# Mutations in an antibody Fv against the CDK5RAP1 TRAM domain

The target is the TRAM domain of mouse mitochondrial tRNA methylthiotransferase CDK5RAP1.

Target sequence: KTSVGCSQLVLVEGFSKRSTTDLCGRNDANLKVIFPDAEVEDITNPGLKVRAQPGDYVLVKITSASSQTLKGHILC

Starting Fv, numbered sequentially along each chain: VH: QVQLQQWGAGLLKPSETLSLTCAVYGGSLSNALWSWIRQPPGKGLEWIGEIDHRGYTSYNPSLKSRVTMSVDTSKNQFSLKVSSVTAADTAVYFCARFNIIQIALYVWGKGTTVTVSS VL: QSVLTQPPSASGTPGQRVSISCSGSSSKILMDHVWWYQQLPGTAPKLLIFGKGRRPSGVPDRFSGSKSGTSASLAISGLRSEDEADYYCAAYDLSLSIGVFGTGTKVTVL

The two are predicted to dock like this:
Amino acid sequence: KTSVGCSQLVLVEGFSKRSTTDLCGRNDANLKVIFPDAEVEDITNPGLKVRAQPGDYVLVKITSASSQTLKGHILC
Amino acid sequence: QVQLQQWGAGLLKPSETLSLTCAVYGGSLSNALWSWIRQPPGKGLEWIGEIDHRGYTSYNPSLKSRVTMSVDTSKNQFSLKVSSVTAADTAVYFCARFNIIQIALYVWGKGTTVTVSS
Amino acid sequence: QSVLTQPPSASGTPGQRVSISCSGSSSKILMDHVWWYQQLPGTAPKLLIFGKGRRPSGVPDRFSGSKSGTSASLAISGLRSEDEADYYCAAYDLSLSIGVFGTGTKVTVL
Repeated sequence: KTSVGCSQLVLVEGFSKRSTTDLCGRNDANLKVIFPDAEVEDITNPGLKVRAQPGDYVLVKITSASSQTLKGHILC
Repeated sequence: QVQLQQWGAGLLKPSETLSLTCAVYGGSLSNALWSWIRQPPGKGLEWIGEIDHRGYTSYNPSLKSRVTMSVDTSKNQFSLKVSSVTAADTAVYFCARFNIIQIALYVWGKGTTVTVSS
Repeated sequence: QSVLTQPPSASGTPGQRVSISCSGSSSKILMDHVWWYQQLPGTAPKLLIFGKGRRPSGVPDRFSGSKSGTSASLAISGLRSEDEADYYCAAYDLSLSIGVFGTGTKVTVL
């Protein structure tokens, strides 16, 4: 189980079934990670935004944990 | 376009506390991680730590006991303090924005030269 | 200690190709997600390469990035005098929950 305050590399799968504003993905231990969907400025096209998409890897700082699910914020 | 402006006292005596501030223009603190990096004269880059808009931090273990970072969301600023400075803390200090989706530090402040007298 | 190791120097003549390696000391360093900087004297580092070899707007295509196993590489083709600078790789270290910078490479144009 990953401790709170640690960062995880998360492979994005899509939106969470429980929330239209959260994404779901998996860490390298195949634990589910839930995190808010957010936009950031695109390095290649300044002025435009990017969002995490299924198949992307993103960094998530973990803010809470249960036995089967980690929750965090994509902006770790 | 996000821009960073940084400031703070540039000349310190040993044992004083270094205090630097970085203001964020053209964007919010909420969608990034915010970092401080330093570079001693003639040496490489050292990552000091990072903070998110809620105040969660991660620090370089070599500096952790002396470093505090903070955010002020009302001013759209983040700050660094390094306590008990010595000559080894002499460096150019940079603030920078980390893009967590594209995974790179992108957008840097211009740097603040900090000198600790012997 | 988490370390990203680079050669301390590299050189070439105008028009040549120069490559700079970056290797990580630990499996917790995300070597599949290395990014690269150019640093001219007296300036902040400038991002050259991120992601899987992508370039920010304004970076010429003679700069390219690649990886092989646990190592990453920056290549500068068509070397020009303005490319004389220090170059750093960087990557996130999951064990530290921060990034680390490479040791740096000074490129000299002969």

All structures and binding outcomes here are computed predictions, not measurements.

## Trial 1

Light-chain Tyr92Met + Leu94Phe is predicted to stabilize the complex relative to the starting design. Light-chain Leu94 touches target Gln8, whereas Phe94 lies against Leu9, Asn27, Asp28 and Tyr57 in a shifted pose. Light-chain Met92 also meets target Leu9, giving up the tyrosine's hydrogen bond to Ser7 and contact with Leu59. Broader nonpolar burial plausibly outweighs these losses. This design becomes the parent.

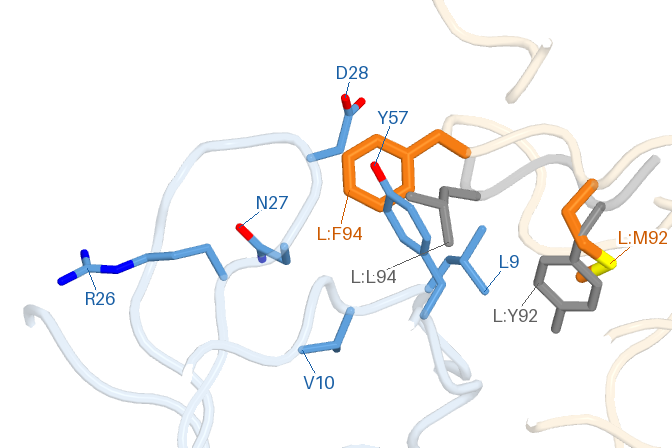
Light-chain Tyr92Met + Leu94Phe near target Leu9, Asn27, Asp28 and Tyr57 (blue), with old side chains (gray) overlaid on the new pose and its side chains (orange). These views use one predicted model apiece and draw its polar contacts as dashes; the text goes by what most predictions agree on, which may be fewer bonds.

## Trial 2

Heavy-chain Leu33Asp + Gln102Arg is predicted to destabilize the complex, so the parent stays. Heavy-chain Asp33 trades packing against target Leu75 for a salt bridge to Lys61. Heavy-chain Arg102 pairs with target Asp42 but loses glutamine's hydrogen bond to the Ile43 backbone. The new ion pairs may not repay the cost of desolvating their charges.

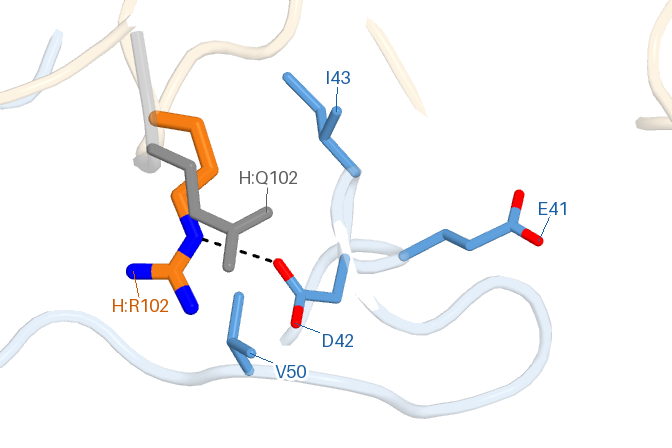
Heavy-chain Gln102Arg beside target Asp42, Ile43 and Val50.

## Trial 3

With heavy-chain Asn99Met + light-chain Arg54Ser, the predicted complex is less stable than the parent's. Heavy-chain Met99 still touches target Ile43 but lacks asparagine's hydrogen bond to the Glu41 backbone. Light-chain Ser54 only grazes target Thr44, to which arginine hydrogen-bonds. The pose shifts, suggesting that these polar links help position the Fv.

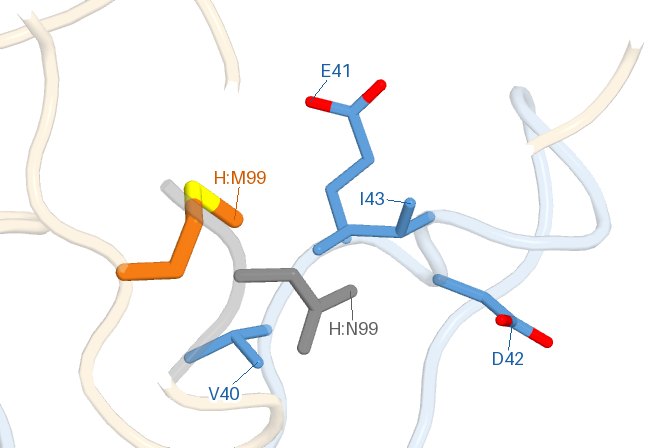
Heavy-chain Asn99Met beside target Glu41 and Ile43.

## Trial 4

Predicted destabilization follows heavy-chain Asn31Asp + Glu50Arg. Heavy-chain Asn31 hydrogen-bonds to the target backbone at Glu39 and Glu41, while aspartate merely brushes Val40, perhaps repelled by this acidic loop. Heavy-chain Arg50 gains packing against target Leu59, but neighbouring CDR-H2 residues lose hydrogen bonds to the target backbone at Ile74 and Cys76.

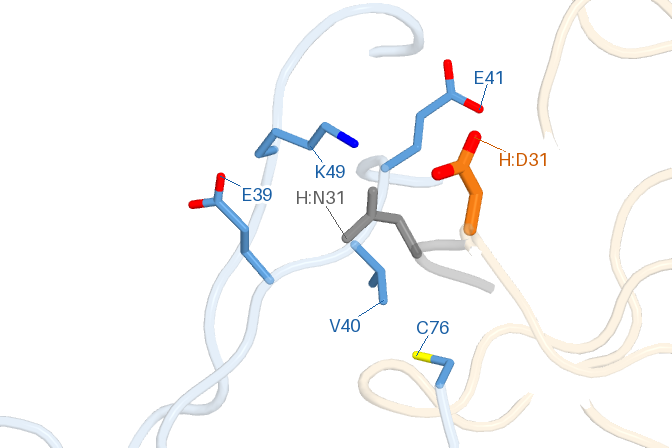
Heavy-chain Asn31Asp near target Glu39, Val40 and Glu41.

## Trial 5

Heavy-chain Asn31Ser + Ile101Leu is predicted to destabilize the complex. Heavy-chain Leu101 keeps isoleucine's contacts with target Val40, Val50, Arg51 and Ala52 and adds Val58. Heavy-chain Ser31 makes no lasting contact, so asparagine's lost hydrogen bonds are the more visible cost, although leucine's different branching could also matter.

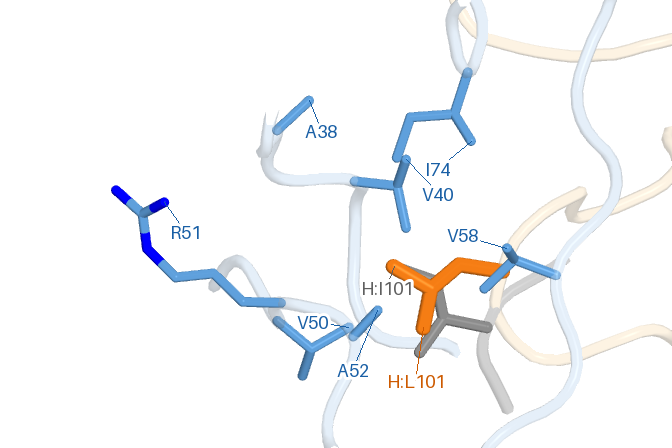
Heavy-chain Ile101Leu among target Val40, Val50, Ala52 and Val58.

## Trial 6

Combining heavy-chain Arg54Tyr + light-chain Phe94Leu lowers the predicted stability of the complex. The hydrogen bond from heavy-chain position 54 moves from the backbone of target Ile74 to that of Cys76. Light-chain Leu94 retains target Leu9 and Asp28 but loses Asn27 and Tyr57, probably because it cannot cover as much surface as a ring.

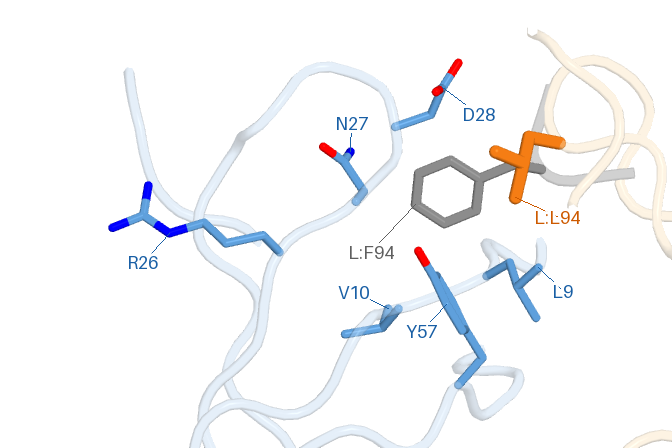
Light-chain Phe94Leu near target Leu9, Asn27, Asp28 and Tyr57.

## Trial 7

Heavy-chain Arg97Lys + light-chain Met92Trp is predicted to destabilize the complex severely. Heavy-chain Arg97 forms a salt bridge with target Glu41 that lysine does not maintain, suggesting that reach and geometry matter as well as charge. Light-chain Trp92 keeps target Leu9 and adds Leu59, without rescuing the pair.

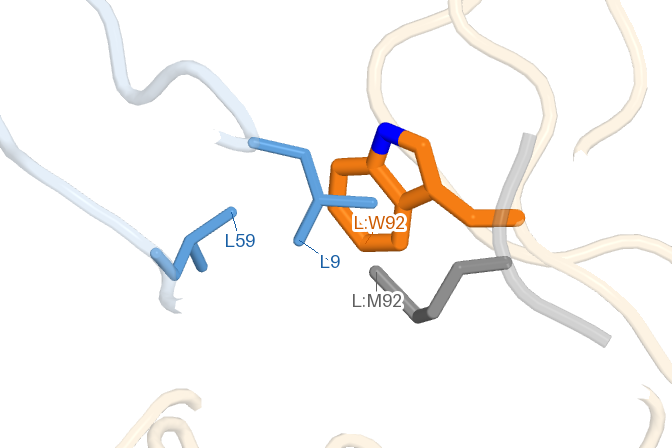
Light-chain Met92Trp beside target Leu9 and Leu59.

## Trial 8

A large destabilization is predicted for heavy-chain Ala32Trp + light-chain Ser97Met. Heavy-chain Trp32 rests against target Val40 and Glu41, whereas alanine hardly reaches the target. Light-chain Met97 contacts target Ser7, Gln8, Leu9 and Leu59 but forfeits serine's hydrogen bond to the Ser7 backbone. Added bulk appears a poor substitute for small residues here.

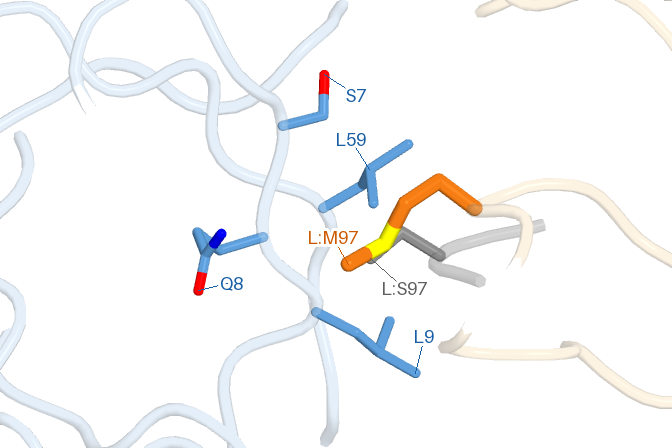
Light-chain Ser97Met near target Ser7, Gln8, Leu9 and Leu59.

## Trial 9

Heavy-chain Gln102Tyr + light-chain Ser97Phe is predicted to destabilize the complex strongly. Heavy-chain Tyr102 preserves a hydrogen bond to target Asp42 but loses the Ile43 backbone bond and the Val50 contact. Light-chain Phe97 replaces its bond to the target Ser7 backbone with packing against Ser7, Gln8 and Leu59. Both rings thus displace hydrogen bonds to the target backbone, a likely cost.

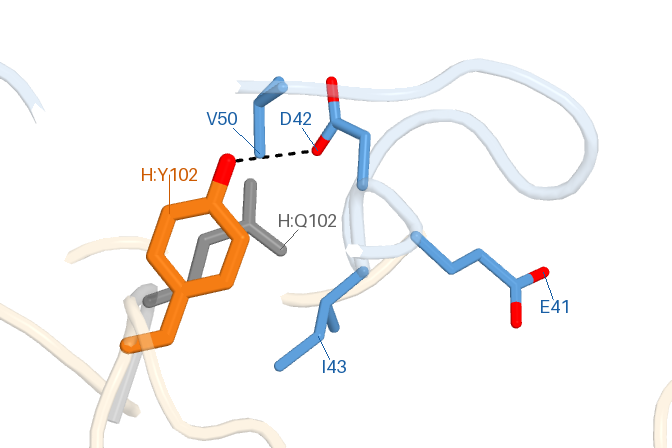
Heavy-chain Gln102Tyr beside target Asp42, Ile43 and Val50.

## Trial 10

With heavy-chain Gln102Lys + light-chain Arg54Gly, predicted stability falls far below the parent's. Heavy-chain Lys102 keeps only packing against target Ile43, losing glutamine's hydrogen bonds, and light-chain Gly54 loses the bond to target Thr44. Together, the mutations probably loosen the hold of both chains on the same loop.

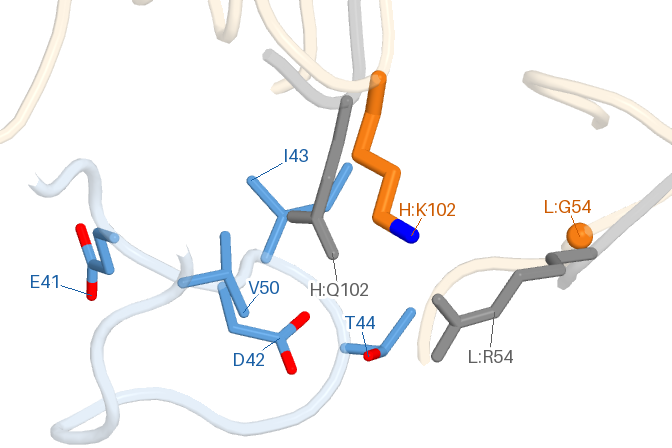
Heavy-chain Gln102Lys + light-chain Arg54Gly around target Asp42, Ile43 and Thr44.

## Trial 11

Heavy-chain Ile100Leu + light-chain Phe94Leu is predicted to destabilize the complex. Heavy-chain Ile100 lies against target Val58 and Leu59, while leucine contacts Leu59 and Ile74 and forms a main-chain hydrogen bond with Leu59. Light-chain Leu94 again loses target Asn27 and Tyr57, which may outweigh any gain.

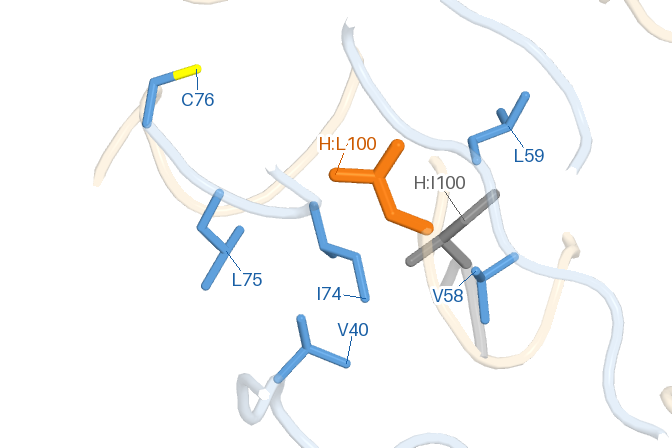
Heavy-chain Ile100Leu near target Val58, Leu59 and Ile74.

## Trial 12

For heavy-chain Asn99Glu + Gln102Tyr, the prediction is a greatly destabilized complex. The Fv cannot be placed reliably, so the new contacts are unknown. In the parent, these amides hydrogen-bond to target Glu41, Asp42 and Ile43, and a glutamate would plausibly be repelled by that acidic stretch.

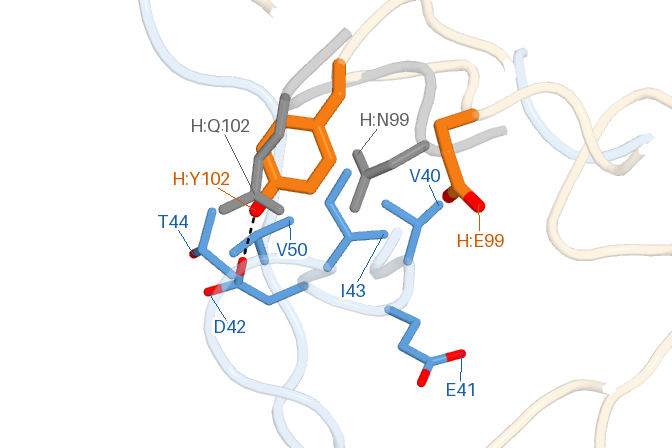
Heavy-chain Asn99Glu + Gln102Tyr with target Glu41, Asp42 and Ile43.

## Trial 13

Heavy-chain Asn31Ser + Ile100Tyr is predicted to destabilize the complex. Heavy-chain Tyr100 exchanges packing against target Val58 and Leu59 for Val40, Ile74 and Leu75, and hydrogen-bonds to the Leu59 and Leu75 backbones. Heavy-chain Ser31 loses the bonds to target Glu39 and Glu41, and CDR-H2 loses those to target Ile74 and Cys76. These losses may exceed the gains.

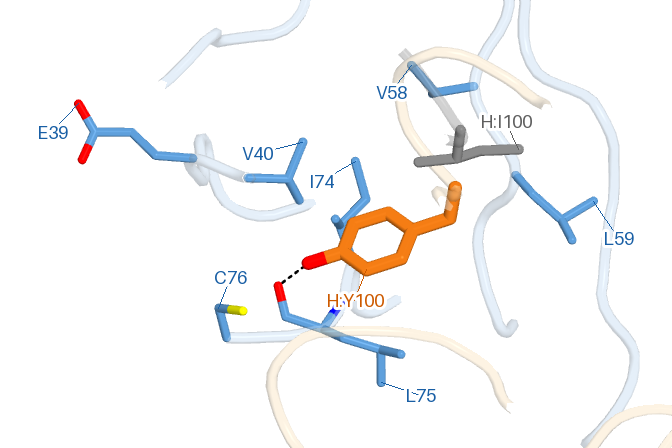
Heavy-chain Ile100Tyr among target Val40, Leu59, Ile74 and Leu75.

## Trial 14

Light-chain Phe94Ile + Ser97Tyr gives a predicted complex less stable than the parent's. Of phenylalanine's partners, light-chain Ile94 keeps only target Asp28. Light-chain Tyr97 lies along target Ser7, Gln8 and Leu9 and hydrogen-bonds to Gln8 instead of the Ser7 backbone. A ring here apparently cannot replace the one removed.

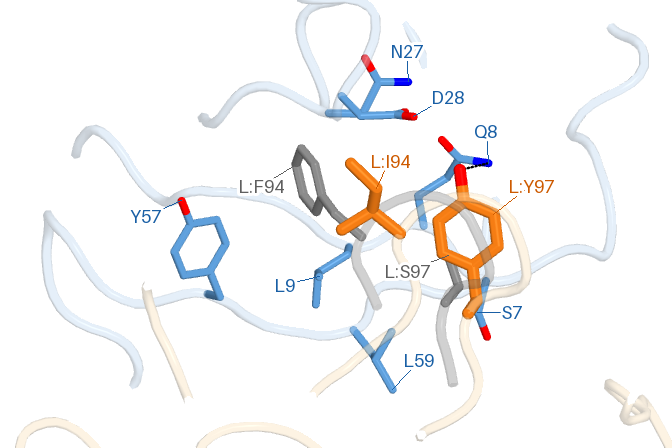
Light-chain Phe94Ile + Ser97Tyr near target Ser7, Gln8, Leu9 and Asp28.

## Trial 15

Light-chain Lys28Gly + Phe94Leu is predicted to destabilize the complex. Glycine removes the salt bridge between light-chain Lys28 and target Asp28, while light-chain Leu94 touches only target Leu9. Both positions therefore release target Asp28, which probably weakens this part of the modelled interface.

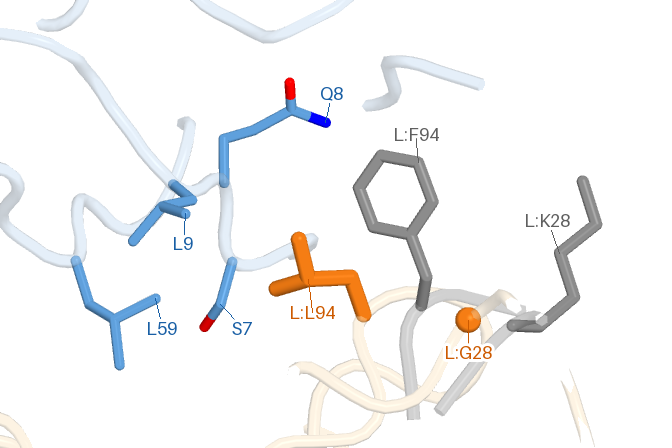
Light-chain Lys28Gly + Phe94Leu, with the old binder overlaid on the new pose, and target Ser7, Gln8, Leu9 and Leu59.

## Trial 16

Heavy-chain Ile100Gln + light-chain His33Phe is predicted to stabilize the complex, and this design becomes the parent. Where isoleucine offers only packing, heavy-chain Gln100 pairs its main chain with target Leu59, hydrogen-bonds through its side chain to the Leu59 and Leu75 backbones, and touches Ile74. Neither leucine nor tyrosine makes this side-chain bridge, which may be the amide's advantage. Light-chain Phe33 keeps histidine's contact with target Tyr57 using a less polar ring. Elsewhere, heavy-chain Glu50 gains a hydrogen bond to target Ser7 and a salt bridge to Lys61. Heavy-chain Asn31 loses its bond to target Glu39, so that bond seems dispensable. The contributions of the two mutations cannot be separated.

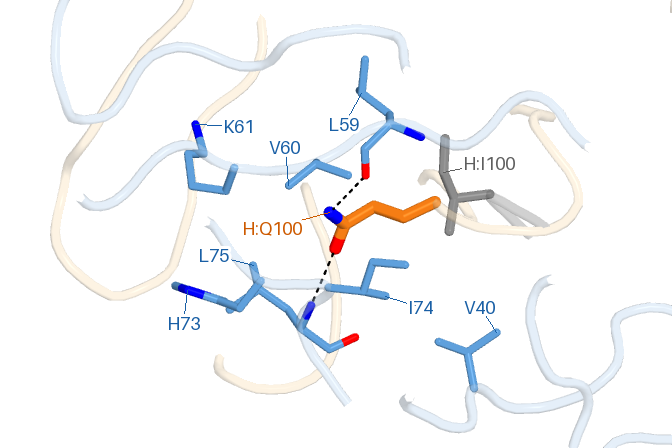
Heavy-chain Ile100Gln among target Leu59, Lys61, Ile74 and Leu75.

## Trial 17

Against the new parent, heavy-chain Tyr56Arg + light-chain Asp93Gly is predicted to destabilize the complex sharply. Heavy-chain Tyr56 rests on target Gly5, whereas arginine only skims Lys61 and His73, possibly repelled by the lysine. Light-chain Asp93 scarcely contacts the target, so direct contacts explain little there, though glycine might loosen CDR-L3.

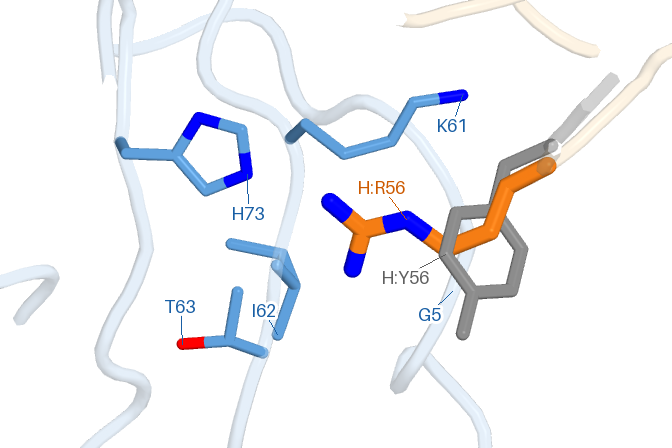
Heavy-chain Tyr56Arg near target Gly5, Lys61 and His73.

## Final design and what the target favors

The best design comes from trial 16 and carries heavy-chain Ile100Gln with light-chain His33Phe + Tyr92Met + Leu94Phe. Its confidently modelled complex is predicted to be far more stable than the starting one.

Final sequences: VH: QVQLQQWGAGLLKPSETLSLTCAVYGGSLSNALWSWIRQPPGKGLEWIGEIDHRGYTSYNPSLKSRVTMSVDTSKNQFSLKVSSVTAADTAVYFCARFNQIQIALYVWGKGTTVTVSS VL: QSVLTQPPSASGTPGQRVSISCSGSSSKILMDFVWWYQQLPGTAPKLLIFGKGRRPSGVPDRFSGSKSGTSASLAISGLRSEDEADYYCAAMDFSLSIGVFGTGTKVTVL

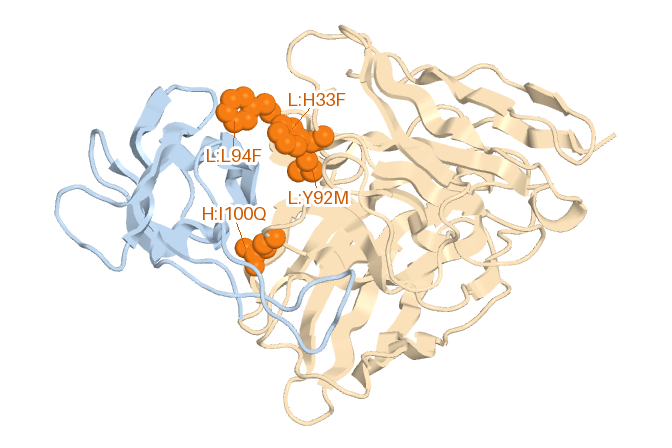
The final complex, with the target pale blue, the Fv pale orange and the mutated side chains as orange spheres.

Because mutations come in pairs, preferences at single positions are inferences. The predictions favor an interface centred on CDR-H3, with amides at heavy-chain 99, 100 and 102 that hydrogen-bond to the target backbone. Heavy-chain Ile101 supplies hydrophobic packing among target Val40, Val50 and Val58. On the light chain, they favor an aromatic ring at 94, accompanied by Met92 and Phe33, over target Leu9 and Tyr57. Heavy-chain Arg97, light-chain Arg54 and light-chain Lys28 match the charges of target Glu41, Asp42 and Asp28, respectively.

The predictions disfavor bulk at light-chain 97, aliphatic residues at light-chain 94, shortening those basic side chains, acids at heavy-chain 31 or 99, and basic or aromatic replacements for heavy-chain Gln102. Extra packing or a new salt bridge does not appear to compensate for losing the hydrogen bonds that heavy-chain Gln102 and light-chain Ser97 make to the target backbone.